Nanobody design against Vibrio YcgF

The target is the blue light- and temperature-regulated antirepressor YcgF from Vibrio.

Target sequence: MIRLLYYSKVSREMTMMDLKGILDVARKNNHQRGITGMLCFDNEYFLQILEGEPTTVSELFLIIGNDERHHDVTIMSVQSVEKRAFGEWNIGYAGSSEALQTQLAALMIDTFDPTVLNNKQAAALLYELSKTQTSL

Starting nanobody, numbered sequentially rather than by an antibody scheme: QVQLVESGGGLVQAGGSLRLSCAASGSISSNVLYGWYRQAPGKQRELVAAIDFDGRPDYADSVKGRFTLSRDNAKNTVYLQMNSLKPEDTAVYYCNVDANDQYWGQGTQVTVSS

All structures and binding outcomes described here are computed, not measured.

The first variant makes Tyr34Trp+Gln102Asp in the starting nanobody. Tyr34 in CDR1 only grazes target Lys20, while Gln102 in CDR3 hydrogen-bonds to target Asp24 and rests against Arg27. The pair is predicted to improve binding and becomes the template, the design on which further edits are made. Trp34 remains marginal, whereas Asp102 stays against target Arg27 and bonds to Asn90 instead of Asp24. Binder Tyr103 also gains contact with target Thr134. A negative charge beside the arginine may help, but neither edit is tested alone.

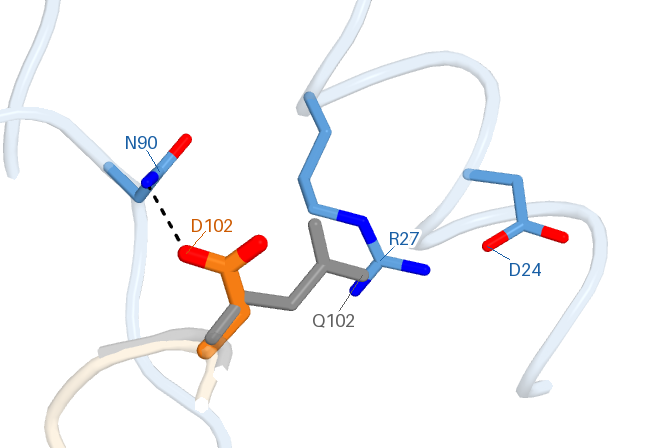
Gln102Asp beside target Asp24, Arg27 and Asn90, with the old side chain gray, the new one orange and target residues blue. Only one of the repeated predictions is pictured each time, with dashes for its possible hydrogen bonds; some don't hold up in repeat predictions, and the text doesn't count them.

Next comes Ser29Val+Asn100Ser. Ser29 in CDR1 shares a backbone hydrogen bond with target Gln133, and Asn100 in CDR3 bonds to target Ser130, Gln133 and Thr134. These edits are expected to reduce affinity sharply and are dropped. Val29 merely brushes target Thr132 and Leu136, Ser100 bonds only through its backbone, and binder Asn31, Asp102 and Tyr103 each lose a contact. The likely cost is a looser hold on the target's C-terminal tail.

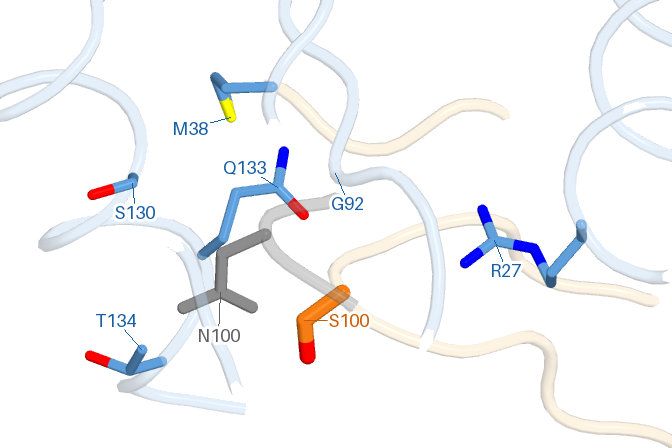
Asn100Ser with target Arg27, Ser130, Gln133 and Thr134.

Asp58Ile changes a CDR2 residue that hydrogen-bonds to target Thr15 and the backbone of Met17. The edit is predicted to impair binding severely, so the template stands. No reliable bound arrangement emerges. The aspartate sits at the start of a target helix, where exposed backbone NH groups suit a carboxylate, and isoleucine's inability to accept hydrogen bonds probably explains the loss.

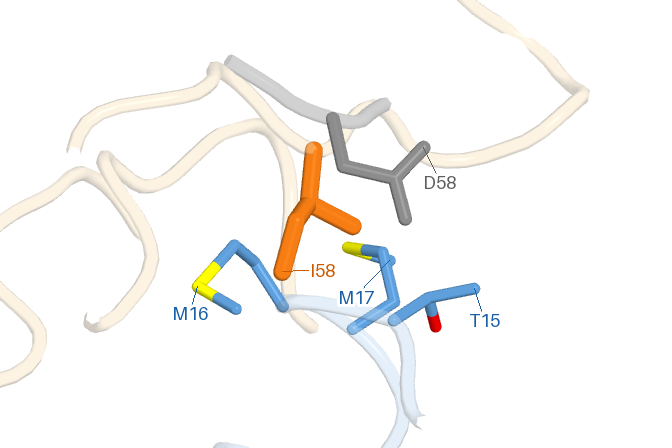
Asp58Ile overlaid on the template's pose, near target Thr15, Met16 and Met17.

Asp58Leu+Asp98Gln alters the same residue along with Asp98 in CDR3, which forms salt bridges with target Lys20 and Arg27 and touches Leu23. A large reduction in affinity is expected, and both aspartates stay. This variant cannot be placed on the target with confidence. Leucine cannot bond to the helix start and glutamine has no charge for salt bridges, so either edit could be responsible.

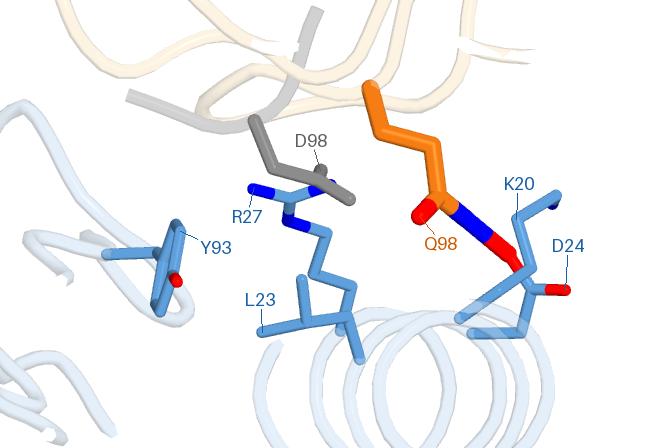
Asp98Gln among target Lys20, Leu23, Asp24, Arg27 and Tyr93.

In CDR1, Ile28Val+Ser30Asp changes two peripheral residues: Ile28 skims target Gln133 and Thr134, and Ser30 skims target Ser97 and Ala99. Predicted binding is essentially unchanged, and the template is retained. Val28 remains peripheral. Asp30 bonds to target Ser97 and the target's Ala99 backbone but lies near its Glu98, so charge repulsion may cancel the benefit.

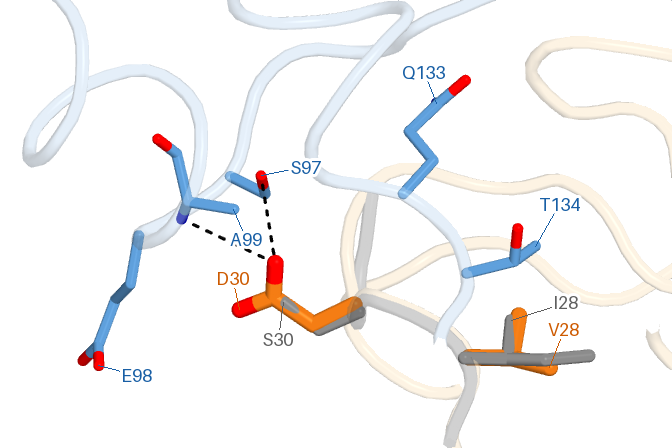
Ile28Val+Ser30Asp with target Ser97, Glu98, Ala99, Gln133 and Thr134.

Phe53Gly+Asp101Asn removes a CDR2 ring that lies across target Gly95, Ser96 and Ser97, and neutralizes a CDR3 residue bonded to target Asn90. The combination is expected to enhance affinity and is carried forward. Gly53 has no persistent contact, Asn101 keeps the bond to target Asn90, and binder Asn100 now leans on target Gln133. A bulky ring may suit this small, polar stretch poorly, or shedding a negative charge may help; the variant does not separate the two.

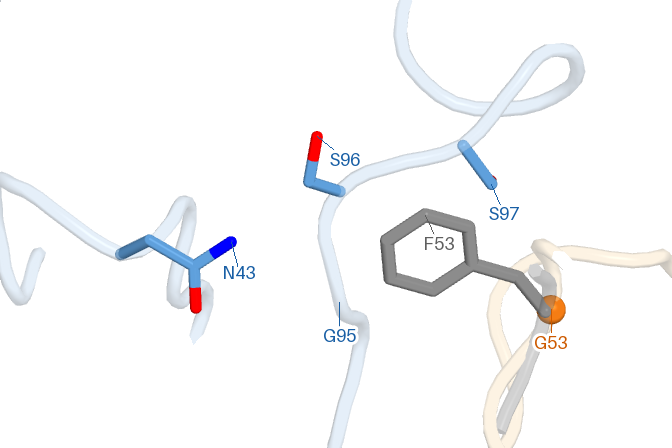
Phe53Gly beside target Gly95, Ser96 and Ser97.

Asp58Met puts a flexible, nonpolar side chain where the template's aspartate touches target Met16 and bonds to Thr15 and the Met17 backbone. It is predicted to impair binding greatly and is set aside. The model finds no dependable pose. Even with target methionines nearby, hydrophobic contact apparently cannot replace the carboxylate's hydrogen bonds.

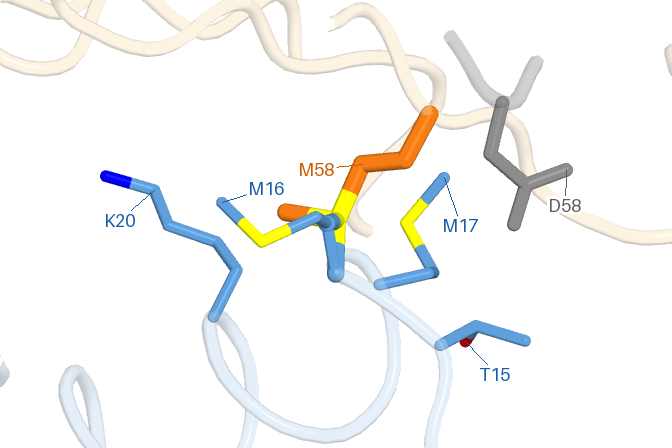
Asp58Met with target Thr15, Met16, Met17 and Lys20.

Asp54Ser+Ala99Leu spans CDR2 and CDR3. Asp54 lightly touches target Ser96 and Ser97, while binder Ala99 sits against target Gln133 and uses its backbone to bond to Arg27 and the Tyr93 backbone. Affinity is expected to fall steeply, and neither edit is kept. With no trustworthy pose, the cause is uncertain, but leucine may be too large for a position where the two backbones meet.

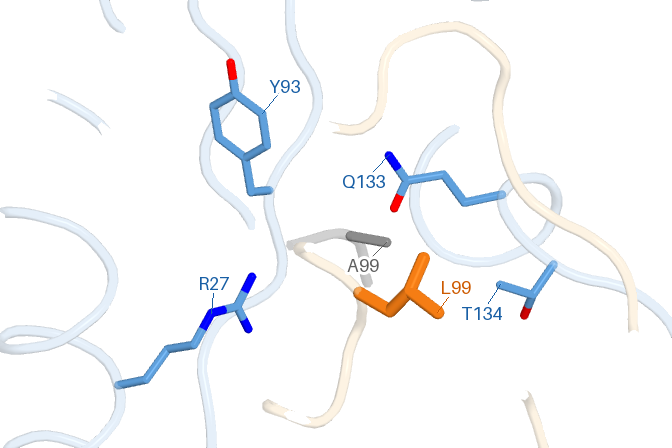
Ala99Leu overlaid on the template's pose, near target Arg27, Tyr93 and Gln133.

Asp58Tyr places an aromatic ring at the binder position that contacts target Thr15, Met16 and Met17. The prediction is badly impaired binding, so Asp58 remains. No convincing complex is modelled. Tyrosine can hydrogen-bond, but its hydroxyl is neutral and far from the backbone, probably a poor substitute for a compact carboxylate.

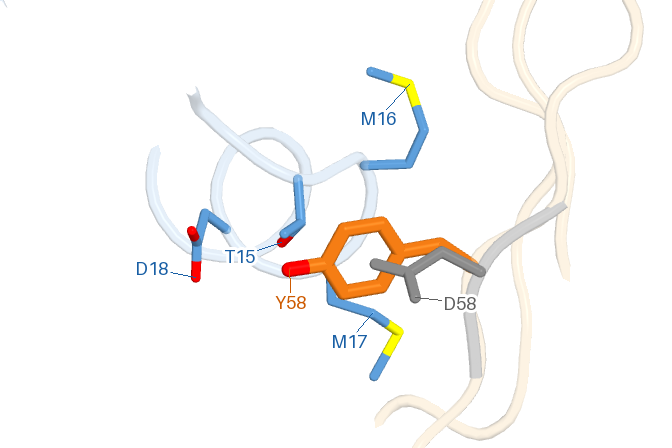
Asp58Tyr overlaid on the template's pose, near target Thr15 through Asp18.

Ala99Phe+Asp102Tyr brings two rings into CDR3, where binder Ala99 pairs with the backbone of target Tyr93 and Asp102 rests on target Arg27. This variant is expected to reduce affinity substantially and is discarded. The nanobody shifts, with Phe99 against target Leu19, Lys20, Leu23 and Phe41, and Tyr102 bonded to target Glu88. Binder Ser27 and Ser29 lose their backbone bonds to the target's tail. Making room for the rings seems to cost more than the new contacts return.

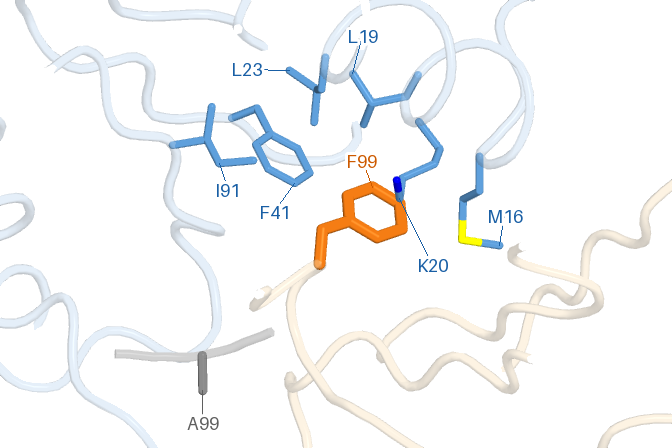
Ala99Phe with the template overlaid on the variant's pose, near target Leu19, Lys20, Leu23 and Phe41.

Asp54Asn swaps an acid for its amide at the CDR2 position that grazes target Ser96 and Ser97. This single edit is predicted to improve binding and joins the template. Asn54 hydrogen-bonds to target Ser96, and binder Asp58 adds a bond to the backbone of target Met16. The amide can donate hydrogen bonds and may also ease repulsion from target Glu98.

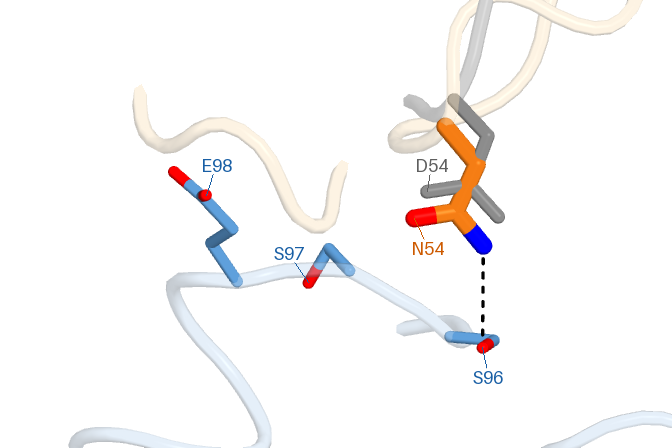
Asp54Asn beside target Ser96, Ser97 and Glu98.

In Gly53Asn+Asp102Ser, the outgoing glycine skirts target Ser96 and Ser97, and the aspartate touches target Arg27 and bonds to Asn90. Together the edits are predicted to impair binding heavily, leaving the template as it is. Asn53 hardly reaches the target, and Ser102 keeps the arginine contact but loses the hydrogen bond. Binder Val2, Ser30 and Asn31 also lose contacts. Renewed bulk at 53 or the missing charge at 102 could be the cause.

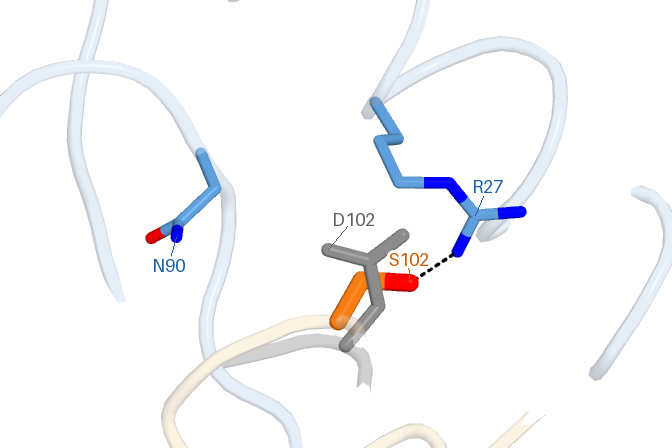
Asp102Ser with target Arg27 and Asn90.

Val32Ala trims a CDR1 residue in only faint contact with target Gln133. It is expected to reduce affinity markedly, so valine stays. Ala32 makes no lasting contact, and three others vanish: binder Asn31 with target Gln133, Asn54 with target Ser96, and the Asp58 bond to target Met16. The valine's own contact does not explain so large an effect; it may support the shape of the loops.

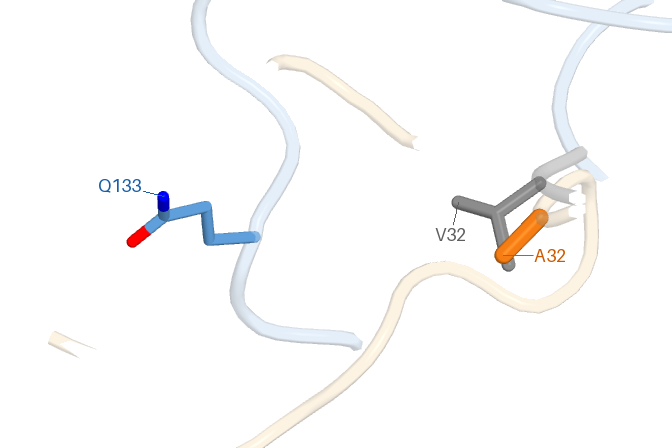
Val32Ala near target Gln133.

Asp98Thr replaces the CDR3 residue that bridges target Lys20 and Arg27, touches Leu23 and Tyr93, and lies close to the like-charged Asp24. Binding is predicted to be strongly impaired, and the edit is not adopted. Thr98 makes just a hydrogen bond to target Lys20, while binder Leu33 and Ala50 each lose an interaction with that lysine. Binder Asp102 picks up a salt bridge with target Arg27, apparently too little to replace a charge placed between both basic residues.

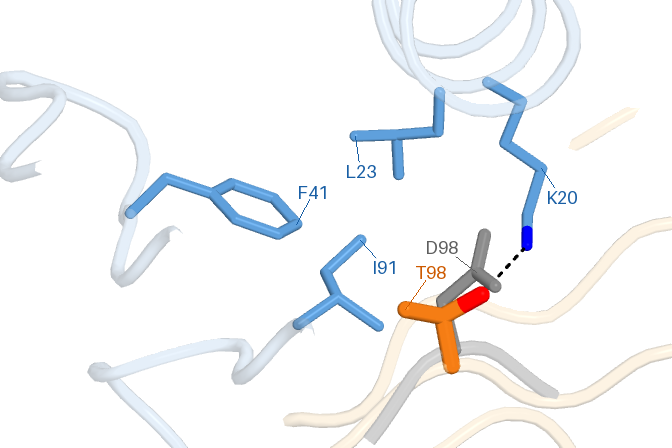
Asp98Thr with the template overlaid on the variant's pose, near target Lys20, Leu23, Phe41 and Ile91.

Asp52Asn neutralizes a CDR2 residue resting on target Met16. The edit is expected to enhance affinity and is kept. Asn52 holds the same contact, binder Gly53 gains a backbone-to-backbone bond with target Ser96, and Val32 settles against target Gln133. In exchange, binder Asn54 touches Ser96 without bonding, and Asp58 loses its bonds to target Thr15 and Met17. A neutral amide is probably easier to bury against methionine than a carboxylate.

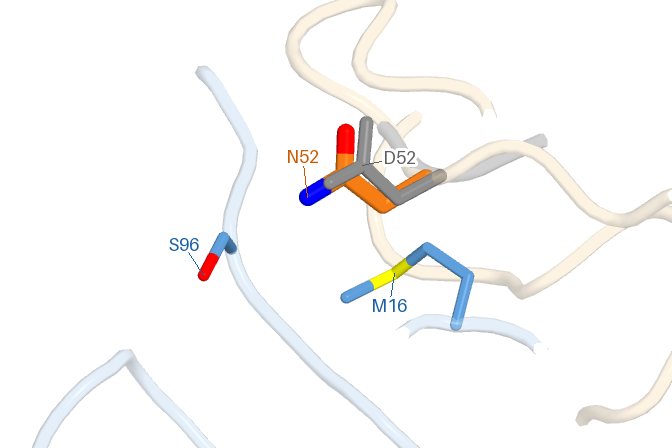
Asp52Asn beside target Met16 and Ser96.

This last variant is the best overall. It carries Tyr34Trp+Asp52Asn+Phe53Gly+Asp54Asn+Asp101Asn+Gln102Asp, which together are predicted to improve binding greatly over the start, with a confidently modelled interface.

Final nanobody: QVQLVESGGGLVQAGGSLRLSCAASGSISSNVLWGWYRQAPGKQRELVAAINGNGRPDYADSVKGRFTLSRDNAKNTVYLQMNSLKPEDTAVYYCNVDANNDYWGQGTQVTVSS

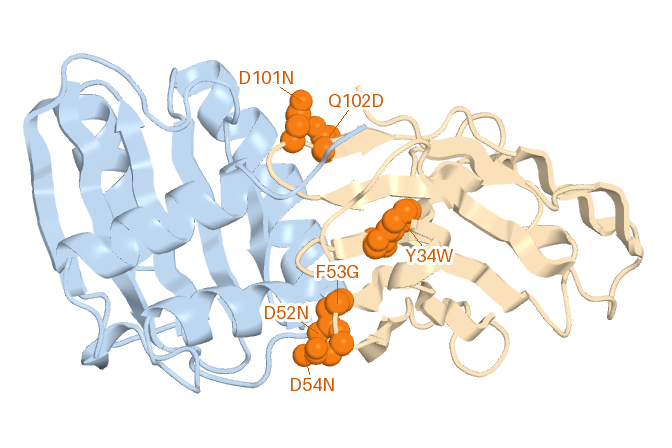
The whole final complex, with the target pale blue, the binder pale orange and side chains that differ from the start as orange spheres.

The predictions favor two acidic anchors on the binder: Asp58 at the start of the target helix, bonded in the final design to the Met16 backbone, and Asp98 between target Lys20 and Arg27. Around them, nonpolar Leu33, Leu47 and Ala50 of the binder cover that helix, while Tyr37 and Asn96 bond to target Asp24 and Lys20 respectively, although these five positions are untested. The favored designs also keep a small binder Ala99 paired with target Tyr93, retain Val32, and hold the target's tail through Ser27, Ser29, Asn31 and Asn100.

In CDR2, the predictions prefer neutral amides to acids at 52 and 54. Binder Trp34, Gly53, Asn101 and Asp102 are supported only as members of paired edits. What to avoid, on this evidence, is a nonpolar or aromatic residue at 58, loss of the charge at 98, trimming Val32, and probably bulk at 53 or 99 or any edit that breaks CDR1's backbone pairing with the target's tail.